Client: The target is the molybdopterin synthase sulfur carrier subunit: MVTVRYFAGARDAAGTETESVDATTAGELHAALVARHPALADVLPRCSLLVGGIRASTDATPIGTDETVDVLPPFAGG

The starting antibody Fv, numbered sequentially along each chain, is: VH: EVQLVESGGGLVQPGGSLRLSCAASGFTGDINIDHWVRQAPGKGLEWVAGIFTYGGDIYYADSVKGRFTISADTSKNTAYLQMNSLRAEDTAVYYCARADLRTTDGMDYWGQGTLVTVSS VL: DIQMTQSPSSLSASVGDRVTITCRASQDILDFTAWYQQKPGKAPKLLISWADELQSGVPSRFSGSGSGTDFTLTISSLQPEDFATYYCQQTFSGPMTFGQGTKVEIK

A model of the two together, with the target as the first chain:
Amino acid sequence: MVTVRYFAGARDAAGTETESVDATTAGELHAALVARHPALADVLPRCSLLVGGIRASTDATPIGTDETVDVLPPFAGG
Amino acid sequence: EVQLVESGGGLVQPGGSLRLSCAASGFTGDINIDHWVRQAPGKGLEWVAGIFTYGGDIYYADSVKGRFTISADTSKNTAYLQMNSLRAEDTAVYYCARADLRTTDGMDYWGQGTLVTVSS
Amino acid sequence: DIQMTQSPSSLSASVGDRVTITCRASQDILDFTAWYQQKPGKAPKLLISWADELQSGVPSRFSGSGSGTDFTLTISSLQPEDFATYYCQQTFSGPMTFGQGTKVEIK
């Protein structure tokens, strides 16, 4: 299980500030979050995912168990 | 209790330099974006620069790129704007602002502003 | 850079009127728009983020709407303390540009 934290506009789209999700890569996590929160489908591609404070550069980026993943707004992600 | 306080404004000749500081106090979180926004006399707001130290992102307006440098010292909870090669059109009140990303991506905290005058 | 075009530049209205200010982005920015109020001699105050999320402590007569390129700030019943200049801002990407502002004058 990974802990997901949503920030700013991503929090609004998800309808929650935090949740626990099963995923082992950034790509898996992206798909799981969209499945849980359809409103994220348009928002997430413009957000950055930070795994333990480090920006995930690819869908293959590994996520360890009990990691925290931050979902950050587009301007922070570039 | 929550405050942003700018300092470092003043009168400077064209081509000169100033360094602005933005000291933050009373904040409980560390996932913030610090911004500088300026307002020329009688004019609207102009975004100048932003820094997100947690993610490492820095952005500048085209009008200041290459002349201004934004930085932060997280141990002092202070952001800085180094302004070099100043021009008359840089004359403005400079505000620092902070977005607390836990609640908003807008600038929910603002300082009082510091005046920078660039004049011969 | 994303341009934010705000209209009108100014307006006059009476207490109790419904006031509408619009902002158009030069490209699709989803809902990444903020609205600010600025009174003379004061720093701006955030009213709305993400197009329609009212900031804590902001009166419920203020509301926002829109997505994509067209955004609206509405004051449902104008009050004397709402005399101010209002700005939209895109929060989609840096540079995070502001609209040119709308001055609201109370008759």
């Amino acid at each position: 299980m990974v802990t997901v934290r949503y920030f700013a506009g991503a929090r609004d789209a998800a309808g929650t500030e935090t949740e626990s999700v099963d995923a082992t890569t950034a790509g898996e996590l992206h798909a799981a979050l969209v499945a849980r929160h359809p409103a994220l489908a348009d928002v997430l591609p413009r957000c950055s995912l930070l795994v333990g404070g480090i920006r995930a550069s690819t869908d293959a980026t590994p996520i360890g168990t009990d990691e925290t993943v931050d979902v950050l707004p587009p301007f922070a992600g570039g | 209790e929550v405050q942003l306080v700018e300092s470092g404004g003043g009168l400077v000749q064209p081509g000169g330099s100033l360094r602005l500081s933005c000291a933050a106090s009373g904040f409980t979180g560390d996932i913030n974006i610090d911004h500088w926004v300026r307002q020329a006399p009688g004019k609207g707001l102009e975004w100048v620069a932003g820094i997100f130290t947690y993610g490492g992102d820095i952005y500048y307006a085209d009008s200041v790129k290459g002349r201004f440098t934004i930085s932060a010292d997280t141990s002092k909870n202070t952001a800085y704007l180094q302004m070099n090669s100043l021009r008359a059109e840089d004359t403005a009140v400079y505000y620092c602002a902070r977005a607390d990303l836990r609640t908003t991506d807008g600038m929910d905290y603002w300082g009082q502003g510091t005046l920078v005058t660039v004049s011969s | 850079d994303i341009q934010m075009t705000q209209s009108p530049s100014s307006l006059s209205a009476s207490v109790g009127d419904r006031v509408t200010i619009t902002c158009r982005a030069s490209q699709d920015i989803l809902d990444f728009t903020a609205w600010y109020q600025q009174k003379p001699g004061k720093a701006p105050k955030l009213l709305i983020s993400w197009a329609d999320e009212l900031q804590s402590g902001v009166p419920s007569r203020f509301s926002g709407s829109g997505s994509g390129t067209d955004f609206t700030l509405t004051i449902s019943s104008l009050q004397p303390e709402d005399f101010a200049t209002y700005y939209c801002q895109q929060t989609f990407s840096g540079p995070m540009t502001f609209g040119q502002g709308t001055k609201v004058e109370i008759k």

Consultant: Every structure and binding effect we discuss is computed rather than measured.

Client: Using H: and L: for the binder's heavy and light chains, and no prefix for the target, what do H:Y54W and H:Y59I do?

Consultant: Predicted affinity decreases. In the starting design, H:Tyr54 hydrogen-bonds to Asp70, and H:Tyr59 to the backbone of Phe75 and Gly78. Removing both hydroxyls may be costly, but the variant cannot be placed reliably on the target. The start remains the parent sequence, on which the next design is built.

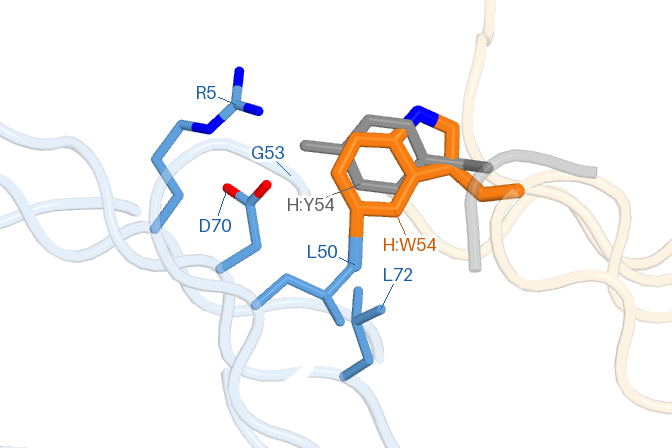
H:Y54W near Leu50 and Asp70, with the old side chain gray, the new one orange and target residues blue. Each close-up shows one of several predicted models, with close polar atoms joined by dashes; the text counts only contacts that most of the models share.

Client: What about H:G55E with L:T91I?

Consultant: This pair is predicted to boost binding. H:Gly55 offers only a backbone hydrogen bond to Arg55. Glutamate keeps it, adds a salt bridge to that arginine, hydrogen-bonds to Ser48 and lies against Leu50 and Leu72. L:Ile91 only grazes Pro74, so the glutamate looks the likelier contributor, though neither is tested alone. Both enter the parent sequence.

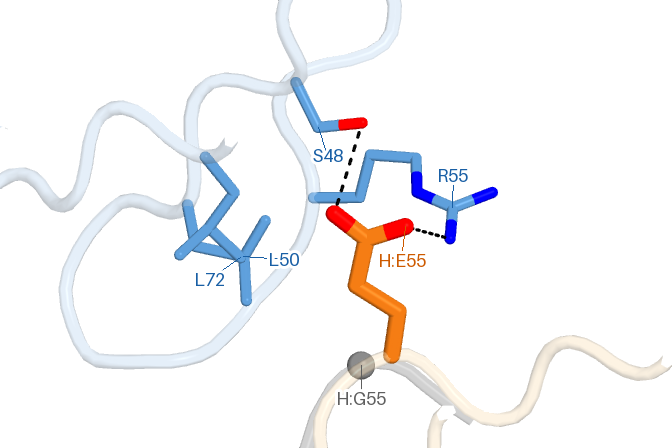
H:G55E with Ser48, Leu50, Arg55 and Leu72.

Client: And H:G50A with L:S93N?

Consultant: That design ranks lower and is dropped. L:Asn93 hydrogen-bonds to Arg46, which serine only brushes, but H:Phe52 loses Leu72 and H:Glu55 loses both leucines. The added methyl of H:Ala50 may nudge its loop off this hydrophobic patch.

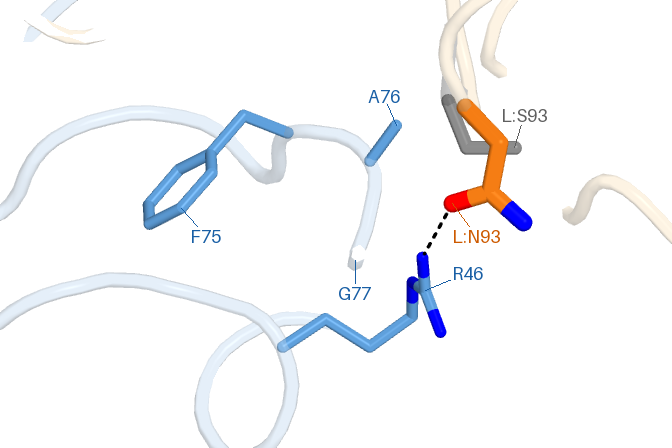
L:S93N beside Arg46 and Phe75.

Client: How do H:I31F and L:F92W fare?

Consultant: Predicted affinity increases, and both are carried forward. In the first heavy-chain loop, H:Ile31 reaches only Phe7, whereas phenylalanine also covers Leu50, Asp70 and Leu72 on the target's strands. L:Trp92 gives up a backbone hydrogen bond to Arg46 but still rests against it and adds Pro74. Meanwhile, H:Tyr54 moves its hydrogen bond from Asp70 to the Gly53 backbone. The larger side chains plausibly fill the interface better, although their contributions cannot be separated.

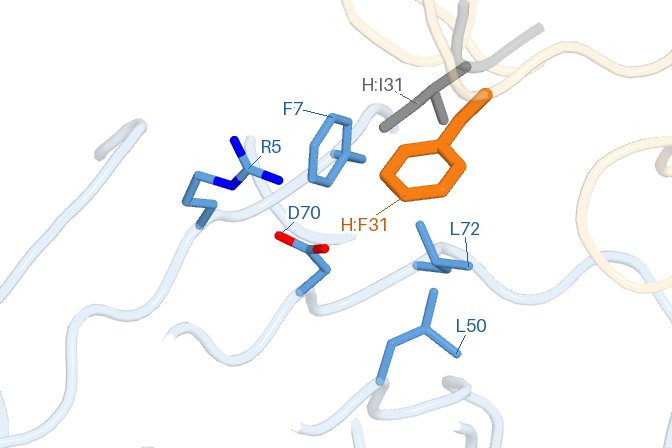
H:I31F with Phe7, Leu50, Asp70 and Leu72.

Client: What happens with H:R102I and H:T104V?

Consultant: The predicted effect is strongly negative, so neither stays. In the parent sequence, H:Arg102 leans on Phe7 and H:Thr104 skims Ala8. No dependable complex emerges for the variant. Two hydrophobic replacements might reshape the third heavy-chain loop, but that is conjecture.

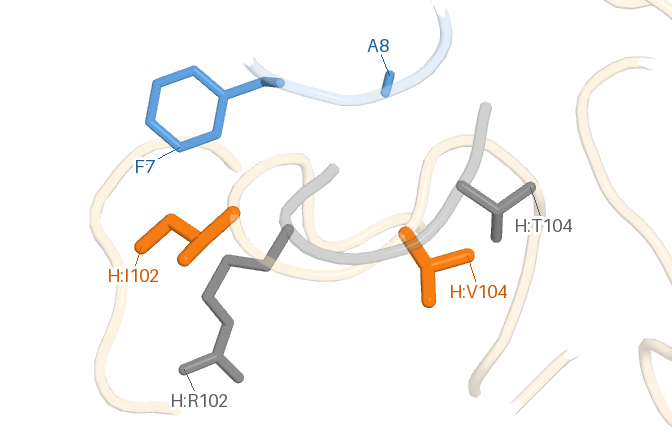
H:R102I and H:T104V near Phe7 and Ala8.

Client: And H:I51F together with L:I91R?

Consultant: This design ranks far lower and is set aside. Neither isoleucine touches the target consistently, and the variant's placement is uncertain, so contacts do not explain it. Extra bulk or charge could disturb the antibody's own packing.

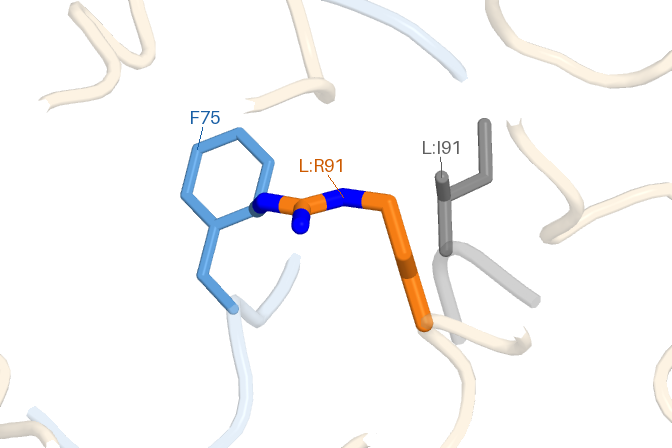
L:I91R shown with Phe75.

Client: What do H:F31M and H:D105A give?

Consultant: They are predicted to diminish binding greatly, leaving the parent sequence unchanged. They remove the ring spanning Phe7 and the leucines, along with an aspartate that sits against Ala8 and Pro73 and hydrogen-bonds to the Gly9 backbone. Either loss could matter, and the new geometry is too uncertain to interpret.

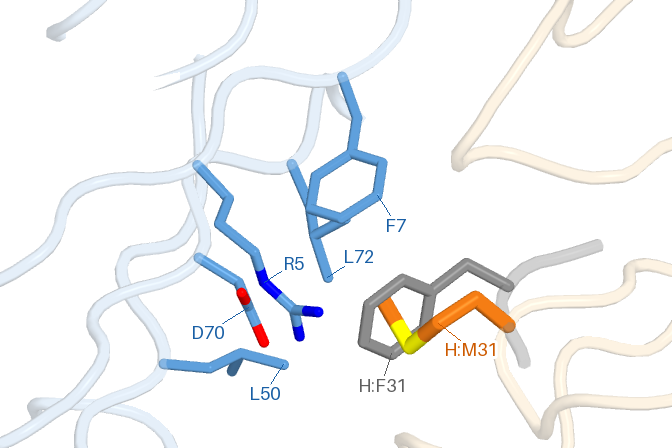
H:F31M near Phe7, Leu50 and Leu72.

Client: How about H:D105N with L:W92F?

Consultant: Predicted affinity decreases sharply, and both are discarded. Asparagine keeps the aspartate's shape without its charge, while phenylalanine shrinks the ring that meets Arg46 and Pro74. With no trustworthy bound structure, I cannot say which contacts survive.

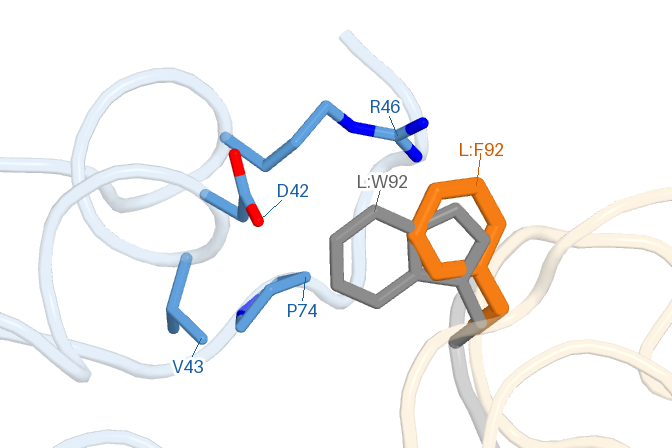
L:W92F laid onto the earlier design's pose, near Arg46 and Pro74.

Client: And H:D105N paired with H:T104S?

Consultant: Again the predicted effect is strongly negative, and the parent sequence stands. The binding arrangement is unresolved here too. Since H:Thr104 hardly meets the target, suspicion falls on losing H:Asp105, whose carboxylate may accept the Gly9 backbone hydrogen bond better than an amide does. That fits the alanine design too, although each carries another replacement.

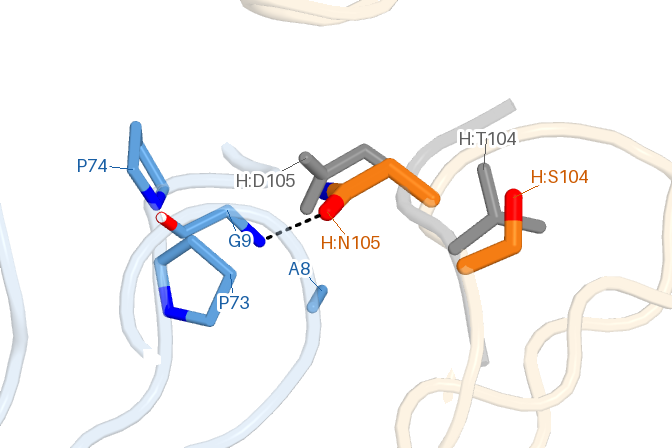
H:D105N and H:T104S with Ala8, Gly9 and Pro73.

Client: What comes of H:F31V and L:F32Y?

Consultant: The design ranks much lower and is not kept. Valine holds only Phe7, giving up Leu50, Asp70 and Leu72. L:Tyr32 gains a hydrogen bond to the Gly9 backbone but loses Pro74, and H:Thr103 loses its backbone bond to Arg11. New polar contacts apparently fail to repay the lost packing.

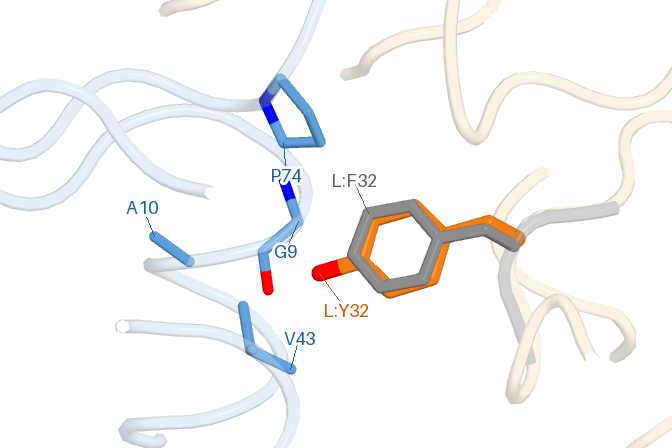
L:F32Y with Gly9, Val43 and Pro74.

Client: What about H:E55D and L:T33L?

Consultant: The predicted effect is positive, and both join the parent sequence. By this stage H:Glu55 merely rests against Arg55, while the shorter aspartate also forms a salt bridge, perhaps because its charge is better positioned. L:Leu33, like the threonine before it, makes no lasting target contact. It could act indirectly, since L:Trp50 now reaches Ala13 and L:Trp92 reaches Val43. Either replacement may be responsible.

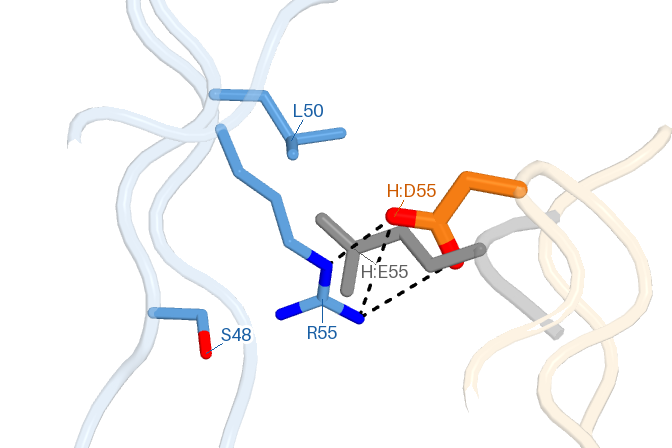
H:E55D near Ser48, Leu50 and Arg55.

Client: How do H:F31W and H:Y59F compare?

Consultant: They are predicted to diminish binding, so neither is retained. Tryptophan covers the same residues as H:Phe31, gaining no partner for its bulk. H:Phe59 keeps Phe75 and Gly78 but loses Ala76. Crowding at one site or the missing hydroxyl at the other could account for it.

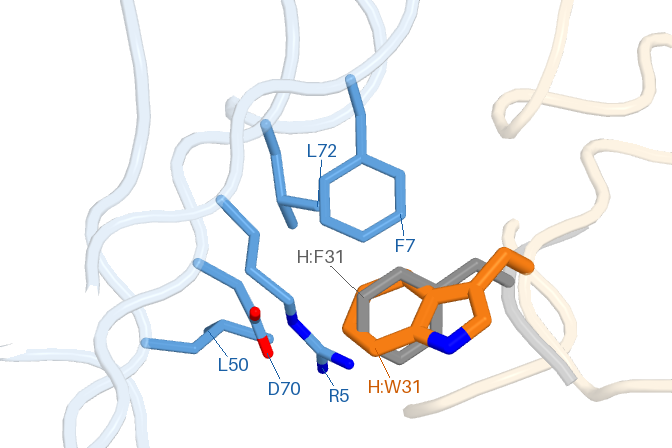
H:F31W with Phe7, Leu50, Asp70 and Leu72.

Client: And H:I33V with H:F52P?

Consultant: Predicted affinity is about the same, and the parent sequence stays. Valine still meets Phe75. Proline abandons Leu72, but H:Tyr54 picks it up while leaving Gly53, which may compensate.

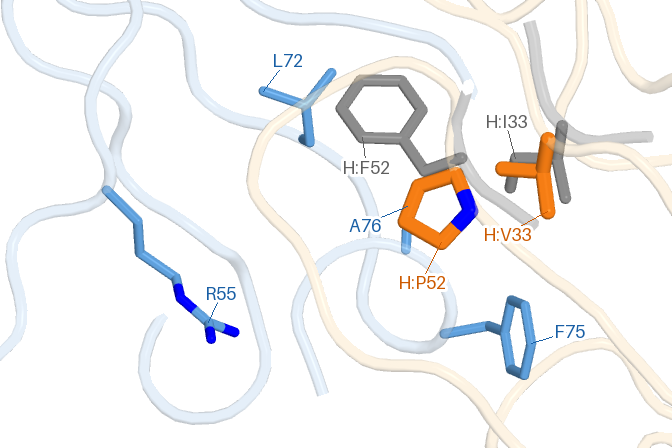
H:I33V and H:F52P near Leu72 and Phe75.

Client: What do H:G56D and H:T103I change?

Consultant: The predicted effect is roughly neutral, and neither is adopted. H:Asp56, like glycine, has no consistent target partner. H:Thr103 bonds to Arg11 through its backbone, and isoleucine does likewise, probably explaining why the side-chain swap is tolerated.

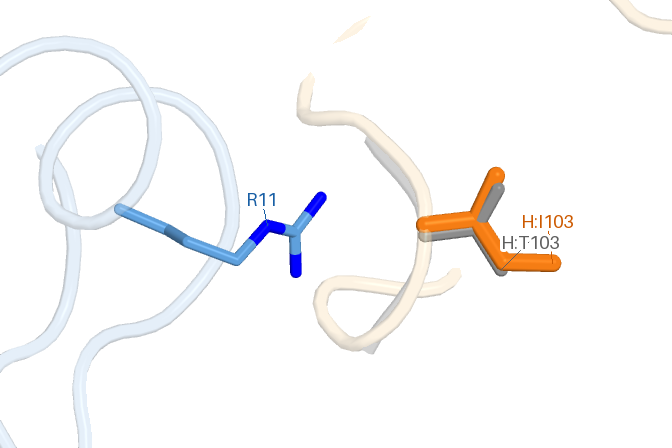
H:T103I beside Arg11.

Client: How about H:I33T and H:L101W?

Consultant: Predicted affinity decreases greatly, so both are rejected. H:Thr33 still touches Phe75, but brings a polar group to that hydrophobic ring. H:Trp101 keeps the backbone bond to Ala8 yet trades packing against Phe7 for Ala8 and Phe75, while H:Asp105 loses Pro73. The large indole may distort the loop's fit, though the threonine could share the blame.

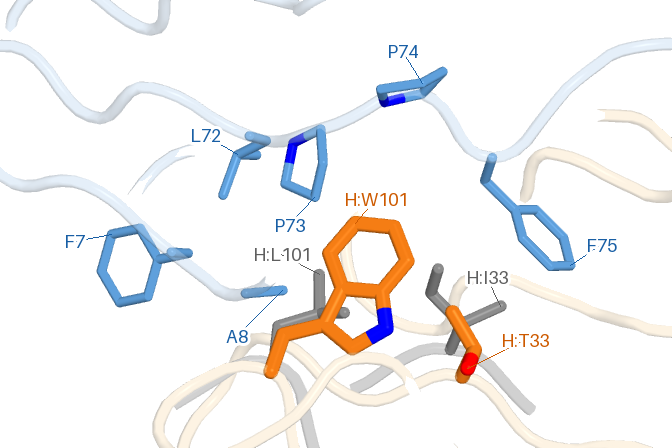
H:L101W and H:I33T with Phe7, Ala8, Pro73 and Phe75.

Client: Which design ranks highest overall?

Consultant: The one carrying H:I31F, H:G55D, L:T33L, L:T91I and L:F92W. It ranks far higher than the start, and its interface is confidently predicted: VH: EVQLVESGGGLVQPGGSLRLSCAASGFTGDFNIDHWVRQAPGKGLEWVAGIFTYDGDIYYADSVKGRFTISADTSKNTAYLQMNSLRAEDTAVYYCARADLRTTDGMDYWGQGTLVTVSS VL: DIQMTQSPSSLSASVGDRVTITCRASQDILDFLAWYQQKPGKAPKLLISWADELQSGVPSRFSGSGSGTDFTLTISSLQPEDFATYYCQQIWSGPMTFGQGTKVEIK

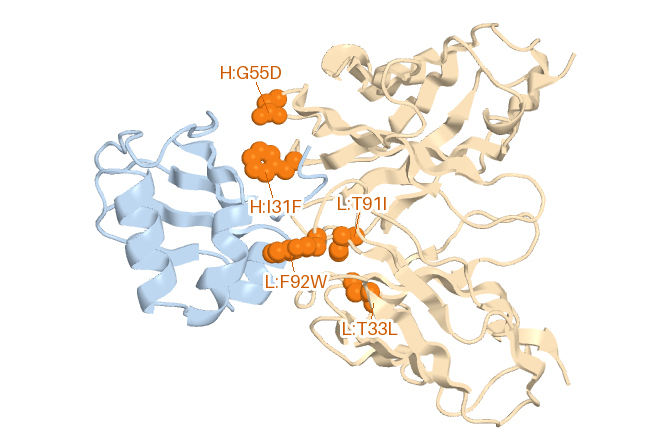
The final complex, with the target pale blue, the binder pale orange and side chains that differ from the start as orange spheres.

Client: So what does this target want from a binder?

Consultant: The predictions favor well-sized hydrophobic groups flanked by acidic anchors, though paired replacements make each preference an inference. On the strand patch around Phe7, Leu50 and Leu72, designs with H:Phe31 outrank those with aliphatic residues or tryptophan. H:Leu101 covers Phe7 and Pro73, isoleucine or valine at H:33 meets Phe75, and H:Tyr59 lines the target's tail. L:Phe32 and L:Trp92 supply aromatic faces for Val43 and Pro74.

For polar contacts, they favor H:Asp55 and H:Asp57 opposite Arg55, and H:Asp105 at the Gly9 backbone. H:Phe52, H:Gly56 and H:Thr103 appear more forgiving. The predictions argue against neutralizing H:Asp105, removing the hydroxyls of H:Tyr54 and H:Tyr59, enlarging H:Leu101, making H:Arg102 and H:Thr104 both hydrophobic, or adding bulk and charge at H:Ile51 and L:Ile91.